How does a binder cover a greasy patch that is studded with positive charge? This site, on a reverse transcriptase zinc-binding domain-containing protein from Brassiceae, mixes aromatic and aliphatic side chains with arginines and lysines, mostly along helices. The binder is a nanobody. Every structure and outcome below comes from prediction, so effects on binding are presumably fair guesses, but none is measured.

Target sequence: MCVLCKGAAETRNHLFYECSFTGQIWEHLTKGILGNSYTNVWSEIVTLISKCSREKNSLFCIRYALQASIHTIWRERNKIRHGEKPLPLSKLKKLIDKGVRNKLSLMRSKGLKGRETILQFWFETRLQIAIERME

Starting nanobody, the first lead: QVQLQESGGGLVQAGGSLRLSCAASRSLSNLLFMNWYRQPPGMQRELVATIFDDGGTYYADSVKGRFTISRDRARNTVYLQMNSLKPEDTGVYYCNAIEFDEGEIDLDVYWGQGTQVTVSS

A model of the two together, with the target as the first chain:
């Protein structure tokens, strides 16, 4: 039984990202970037990040969001299995978002060529999600 | 930089078995996961199986119950055990590894060059 959504068996397909709980995290992180290409199906996600067909800042943000969310979801799942109270979904979204923003800020502070606007790009994709939800 | 080398492909009769190997040129200490893909004749590559760093696995529905992905960390090698092979399993099989790079701009994505599997009826 998945301890995050409590509504399905825990499998890798479920956890990443068909689960109603983790799927909301993944959507929050990536729908603003992917738009109509958004997917929560593992095979499609892995294929997407393995190709070099997207703009490099977009691709980096998707890849980094993937690894950050995998680690955060595993840590939260393990904590709940060891008796800790679940964090609210909104807090997990904020924690992962902060982790991404910290990484992108570091990249910008290092002056990496081609990455000068990567933090602004991330911010803009957050605004796109907010605009869509106002409807 | 990592080199991935697939081996173990060949010609086999339907119902038979093969074991594919993917050897990495170094330890993958920052591994997120490794994959096997296949490319059937005239088609696009498709994901067959994933193994995560913690040992968890994913399988495409078309191979579930017949194929097993496994990892030998000491040998830096991932295996694909393919049982009950069917002609539709024919294709070039590619190994793929995704490693995060704590000091670099992006994830490191590695592909092998592929190994041919032909399943005759």
């Amino acid at each position: 039984m998945c301890v995050l959504c409590k509504g399905a068996a825990e499998t890798r397909n479920h956890l990443f990202y068909e689960c109603s709980f983790t799927g909301q995290i993944w959507e929050h992180l990536t729908k603003g970037i992917l738009g109509n290409s958004y997917t929560n199906v593992w095979s499609e996600i892995v294929t997407l990040i393995s190709k070099c067909s997207r703009e490099k800042n977009s691709l980096f943000c998707i890849r980094y969001a993937l690894q950050a969310s995998i680690h955060t979801i595993w840590r939260e799942r393990n904590k709940i299995r060891h008796g800790e109270k679940p964090l609210p979904l909104s807090k997990l979204k904020k924690l992962i978002d902060k982790g991404v923003r910290n990484k992108l800020s570091l990249m910008r502070s290092k002056g990496l060529k081609g990455r000068e606007t990567i933090l602004q790009f991330w911010f803009e994709t957050r605004l796109q999600i907010a605009i869509e939800r106002m409807e | 930089q990592v080199q991935l080398q697939e081996s173990g492909g060949g010609l086999v009769q339907a119902g038979g078995s093969l074991r594919l190997s993917c050897a990495a040129s170094r330890s993958l200490s920052n591994l997120l996961f490794m994959n096997w893909y296949r490319q059937p004749p005239g088609m696009q590559r498709e994901l067959v199986a994933t193994i995560f760093d913690d040992g968890g696995t994913y399988y495409a529905d078309s191979v579930k119950g017949r194929f097993t992905i496994s990892r030998d960390r000491a040998r830096n090698t991932v295996y694909l055990q393919m049982n009950s092979l069917k002609p539709e399993d024919t294709g070039v099989y590619y190994c793929n590894a995704i490693e995060f790079d704590e000091g670099e701009i992006d994830l490191d994505v590695y592909w092998g060059q592929g190994t041919q599997v032909t399943v005759s009826s």

Numbering runs sequentially along each chain and follows no antibody scheme. Each step modifies the current lead and is judged against it.

## Step 1

Problem: What does F33->L do in the binder's CDR1?

Solution: It is predicted to impair binding. The ring lies against target W42, V46, I49 and L66, whereas the leucine variant cannot be placed reliably. Leucine is also hydrophobic but probably too small to span this patch.

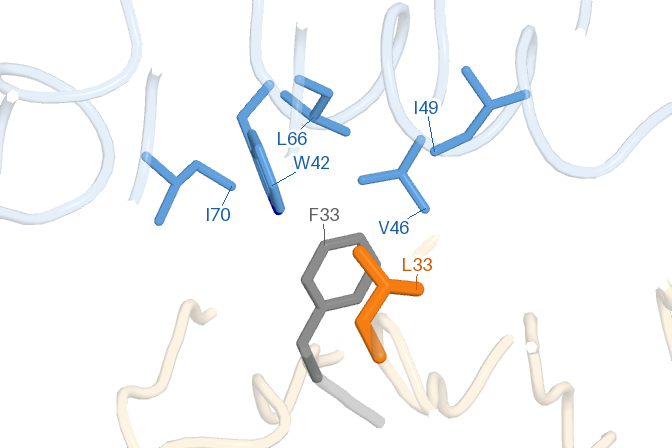
F33->L near target W42, V46, I49, L66 and I70, with the old side chain gray, the new one orange and target residues blue. Dashes in these pictures mark polar contacts in a single prediction; the description keeps to bonds found in a majority of the models.

## Step 2

Problem: How does T50->V fare in CDR2?

Solution: The predicted effect is negative. The threonine both touches and hydrogen-bonds to target W42. Valine has a similar shape but no hydroxyl, and its pose is uncertain, suggesting that the hydrogen bond matters.

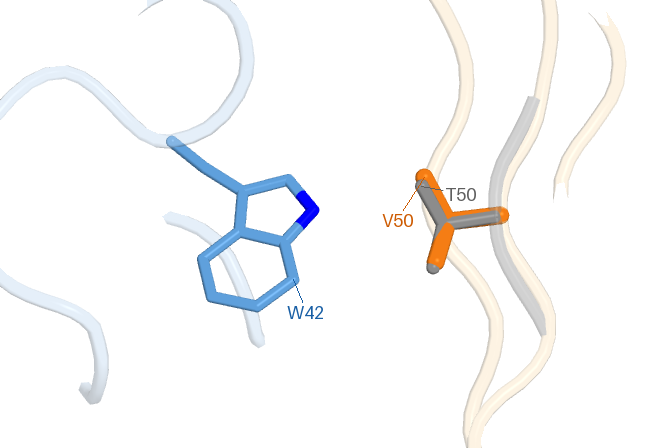
T50->V, laid onto the earlier pose, beside target W42.

## Step 3

Problem: What follows from L32->Y in CDR1 together with F52->V in CDR2?

Solution: The pair underperforms in silico. Binder L32 rests on target Q67, and binder F52 on target R12, F16 and W42. No dependable pose remains, and either the bulkier 32 or the smaller 52 could be responsible.

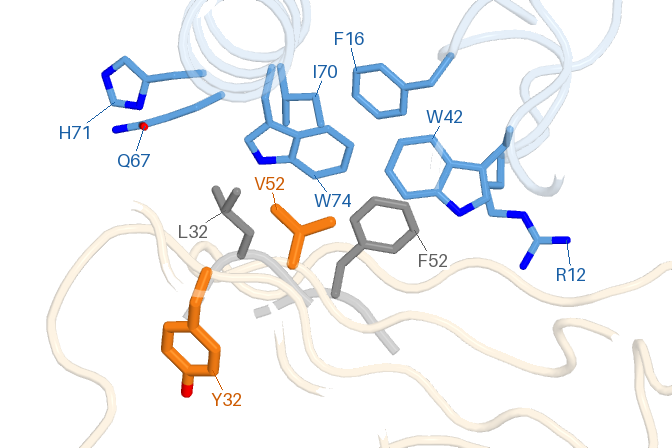
L32->Y and F52->V near target R12, F16, W42 and Q67.

## Step 4

Problem: What is the effect of D106->W in CDR3?

Solution: It is expected to hurt. The aspartate touches target F60 and forms a salt bridge with target R63. Tryptophan removes the charge and adds bulk, either of which might explain why the model finds no clear placement.

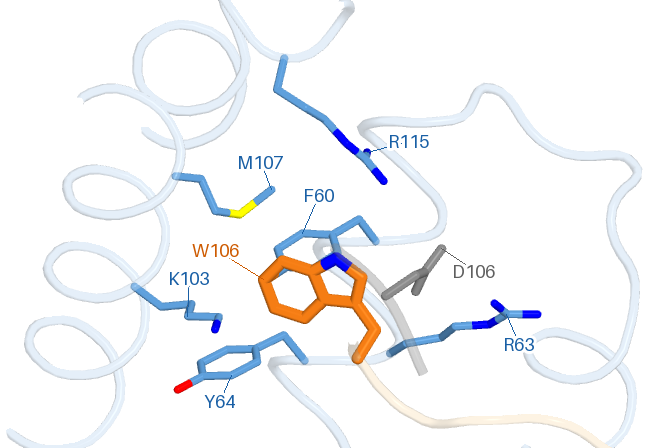
D106->W near target F60, R63 and R115.

## Step 5

Problem: What happens with D54->E in CDR2?

Solution: Binding is predicted to suffer. The aspartate pairs with target R12 and leans on target W74. Glutamate keeps the charge yet leaves the pose unresolved, so its extra length may fit poorly.

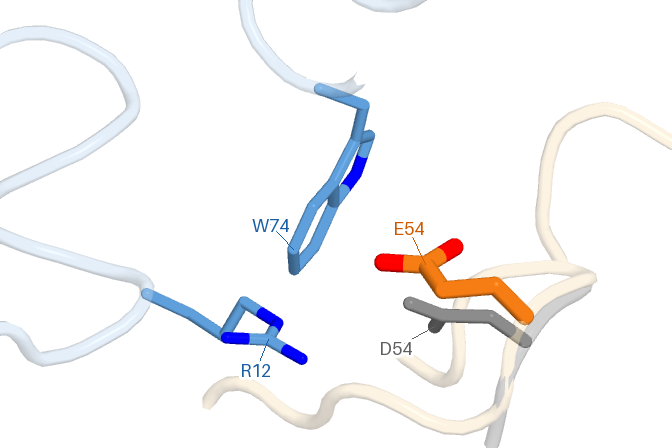
D54->E beside target R12 and W74.

## Step 6

Problem: How does G56->T, also in CDR2, compare?

Solution: It underperforms in silico. The glycine only grazes target R12, and the variant has no trustworthy pose, so contacts explain little. A branched residue may strain a turn that glycine accommodates.

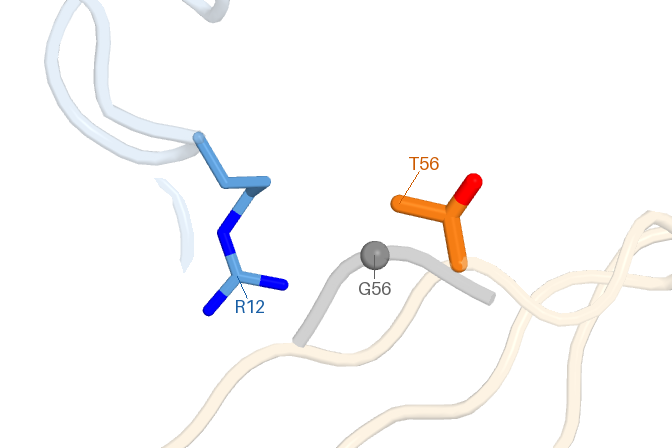
G56->T beside target R12.

## Step 7

Problem: What does F52->D do in CDR2?

Solution: The predicted effect is negative. The ring meets target R12, F16 and W42, while the aspartate variant has no settled position. A carboxylate could pair with arginine, but presumably covers the two aromatics poorly.

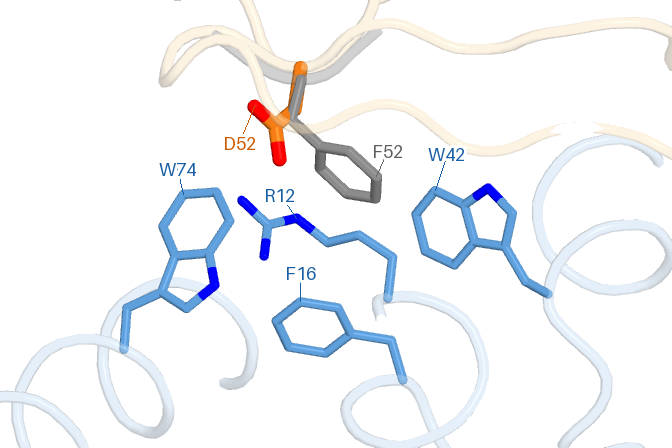
F52->D, laid onto the earlier pose, near target R12, F16, W42 and W74.

## Step 8

Problem: What results from T50->Y in CDR2 with F100->Q in CDR3?

Solution: Together they are predicted to impair binding. Binder T50 hydrogen-bonds to target W42, and binder F100 has no consistent partner in this lead. Tyrosine may be too long to keep that bond, but the pose is unreliable and the two effects cannot be separated.

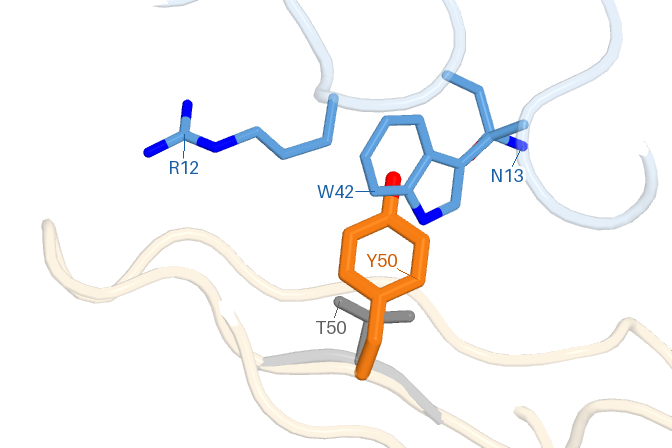
T50->Y, laid onto the earlier pose, near target R12, N13 and W42.

## Step 9

Problem: How do N35->R in CDR1 and D54->G in CDR2 fare together?

Solution: They are expected to hurt. Binder N35 just brushes target V46, and binder D54 engages target R12 and W74. The variant cannot be placed with confidence, perhaps because arginine crowds a hydrophobic spot or glycine loosens the loop.

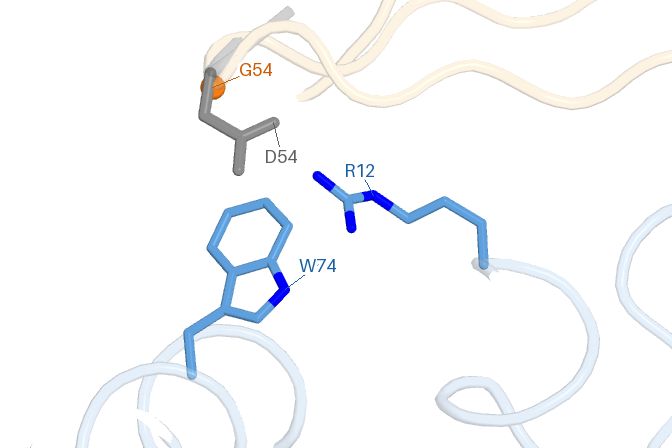
D54->G, laid onto the earlier pose, beside target R12 and W74.

## Step 10

Problem: What comes of D54->P in CDR2 with E102->D in CDR3?

Solution: The pair is predicted to improve binding and becomes the current lead. Position 54 gives up its salt bridge with target R12. Proline instead nestles against target I70, H71 and W74, with a backbone hydrogen bond to W74. Binder 102 only skims target K103, before and after.

The pose also shifts. Binder Y59 now touches target R12, and the backbones of binder Y59 and F67 hydrogen-bond to target N13 and R12, respectively. Binder Y37 loses its hydrogen bond to target T47, and binder F52 leaves target R12. Compact, rigid proline plausibly suits this ring-lined spot, although neither substitution is tested alone.

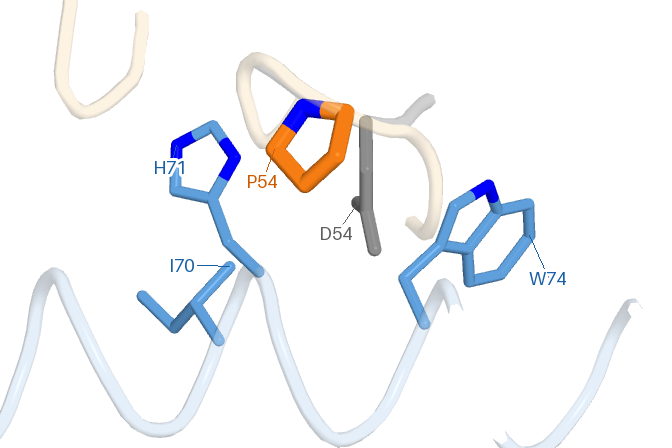
D54->P, with the old binder laid onto the new pose, beside target I70, H71 and W74.

## Step 11

Problem: What does F52->W do in CDR2?

Solution: It underperforms badly in silico. The phenylalanine now sits among target F16, W42 and I70, and tryptophan leaves no convincing pose. Given the earlier variants, this position seems to need a hydrophobic ring of about phenylalanine's size.

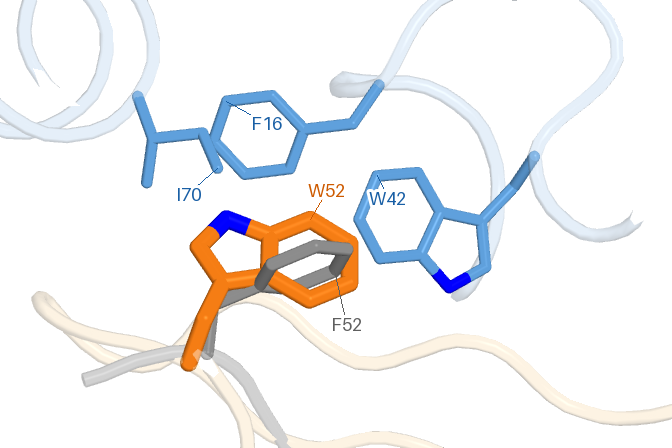
F52->W, laid onto the earlier pose, near target F16, W42 and I70.

## Step 12

Problem: What is the effect of F100->V with L107->V, both in CDR3?

Solution: The predicted effect is strongly negative. In this lead, binder F100 covers target F60, R63, Y64 and Q67, while binder L107 reaches target I49 and R63. The variant's placement is uncertain. Two short valines probably leave this surface underfilled, though each one's share is unknown.

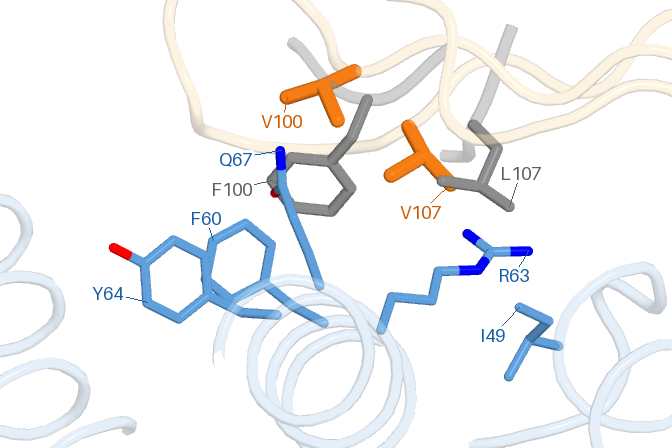
F100->V and L107->V near target I49, F60, R63, Y64 and Q67.

## Step 13

Problem: How does P54->Y fare in CDR2?

Solution: It is expected to hurt greatly. Proline fits against target I70, H71 and W74, whereas tyrosine yields no reliable complex. As with glutamate, a longer side chain may not fit, and the loop also loses proline's stiffness.

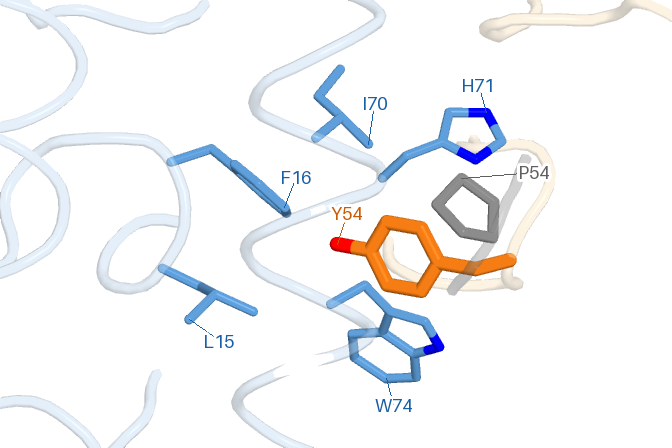
P54->Y near target F16, I70, H71 and W74.

## Step 14

Problem: What happens with I98->F in CDR3?

Solution: It outperforms the current lead by a wide margin in silico and replaces it. In the shifted pose, isoleucine hardly reaches target S50. Phenylalanine spreads across target V46, I49 and S50, probably filling a gap over this largely hydrophobic helix face. Binder E104 also gains a salt bridge with target K103.

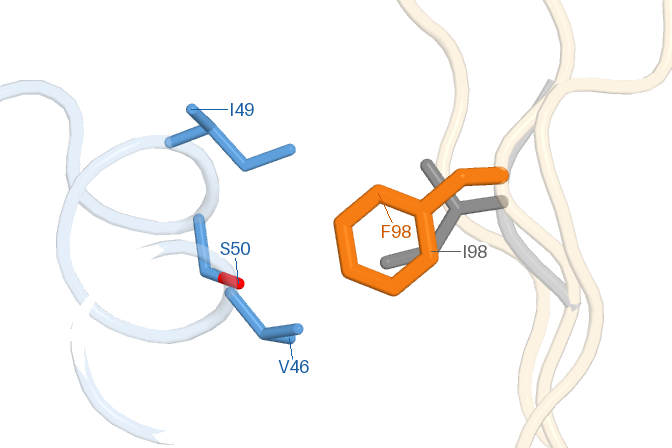
I98->F beside target V46, I49 and S50.

## Step 15

Problem: What does L32->Y do on its own in CDR1?

Solution: It is predicted to impair binding severely. Leucine rests on target Q67, but tyrosine finds no lasting contact, and binder L31 takes over that spot. Binder F33 loses target V46, and the salt bridge from binder E104 to target K103 disappears. The larger ring seems to disturb how CDR1 sits.

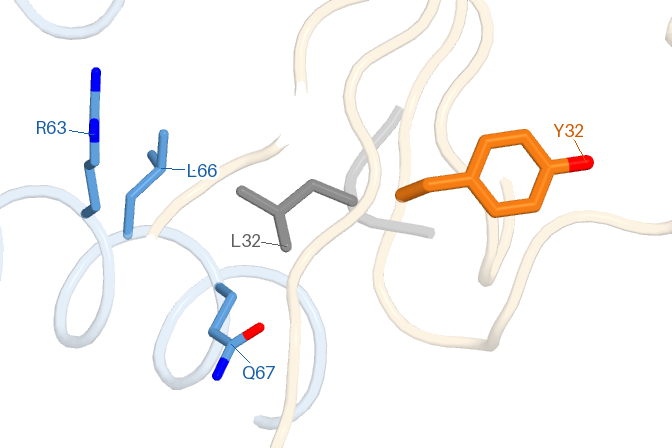
L32->Y near target R63, L66 and Q67.

## Step 16

Problem: How do F98->I and L107->F fare together in CDR3?

Solution: The predicted effect is neutral, so the current lead stays. Binder 98 keeps target I49 and S50 but loses V46. Binder 107 expands from target R63 alone to F60, R63, Y64 and Q67, while binder F100 cedes R63 and Q67. Elsewhere, binder F33 and Y37 gain contacts, and binder F67 loses its hydrogen bond. Gains and losses may cancel.

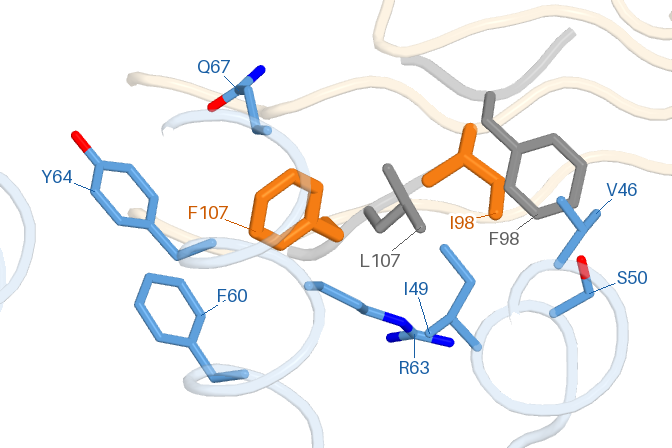
F98->I and L107->F near target V46, I49, S50, F60, R63, Y64 and Q67.

## Step 17

Problem: What is the effect of D53->N in CDR2?

Solution: Predicted binding is about unchanged, and the substitution is not kept. Aspartate only grazes target H71, and asparagine has no regular partner, so this charge appears to matter little. Binder L32 and T57 gain contacts with target I70 and R12, respectively, while the salt bridge from binder E104 is lost.

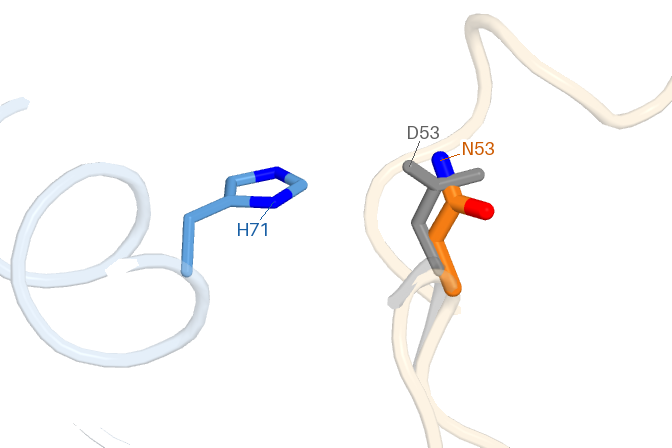
D53->N beside target H71.

## Step 18

Problem: What does L107->F do on its own in CDR3?

Solution: It is expected to help, giving a new lead. Leucine touches only target R63, while phenylalanine adds target F60 and Y64, aromatic neighbors that likely suit a ring. Binder I105 also reaches target K110. The predicted gain comes despite lost contacts from binder F98, F100 and E104 to target V46, R63 and K103, respectively. In step 16, then, F98->I probably masks this benefit.

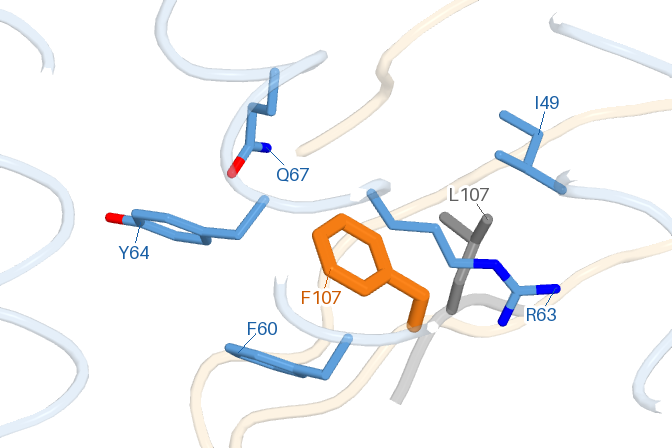
L107->F near target I49, F60, R63, Y64 and Q67.

## What the target wants

The best design carries D54->P, I98->F, E102->D and L107->F. It far outperforms the start in silico, and its interface is modelled with confidence.

Final sequence: QVQLQESGGGLVQAGGSLRLSCAASRSLSNLLFMNWYRQPPGMQRELVATIFDPGGTYYADSVKGRFTISRDRARNTVYLQMNSLKPEDTGVYYCNAFEFDDGEIDFDVYWGQGTQVTVSS

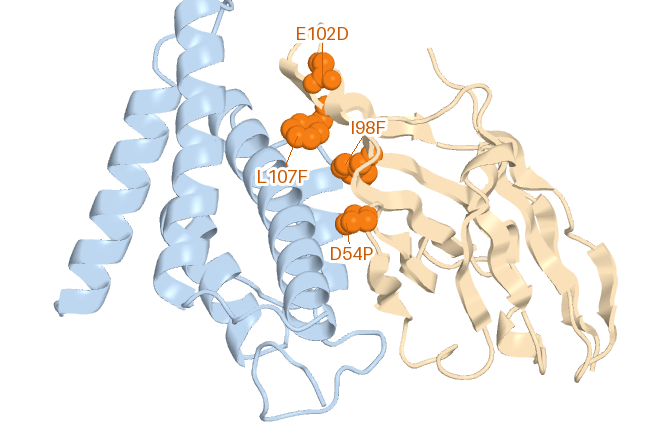
The final complex, with the target pale blue, the binder pale orange and side chains that differ from the start as orange spheres.

The predictions favor phenylalanines along the target's hydrophobic helices. Binder F33 covers target W42, V46 and I49, binder F52 meets target F16, W42 and I70, and binder F98 lies on target I49 and S50. Binder F100 and F107 share the patch around target F60 and Y64.

Elsewhere they favor smaller, specific fits: binder L32 on target Q67, the hydroxyl of binder T50 at target W42, binder G56 in CDR2, and a compact proline at binder 54 against target I70, H71 and W74. An acid at binder 106, finally paired with target R115, seems worth keeping, whereas the salt bridges to target R12 and K103 appear dispensable.

The predictions argue against tyrosine at binder 32 or 54, tryptophan at 52 or 106, valine at 50, threonine at 56, and shrinking the rings at 33, 52 or 98.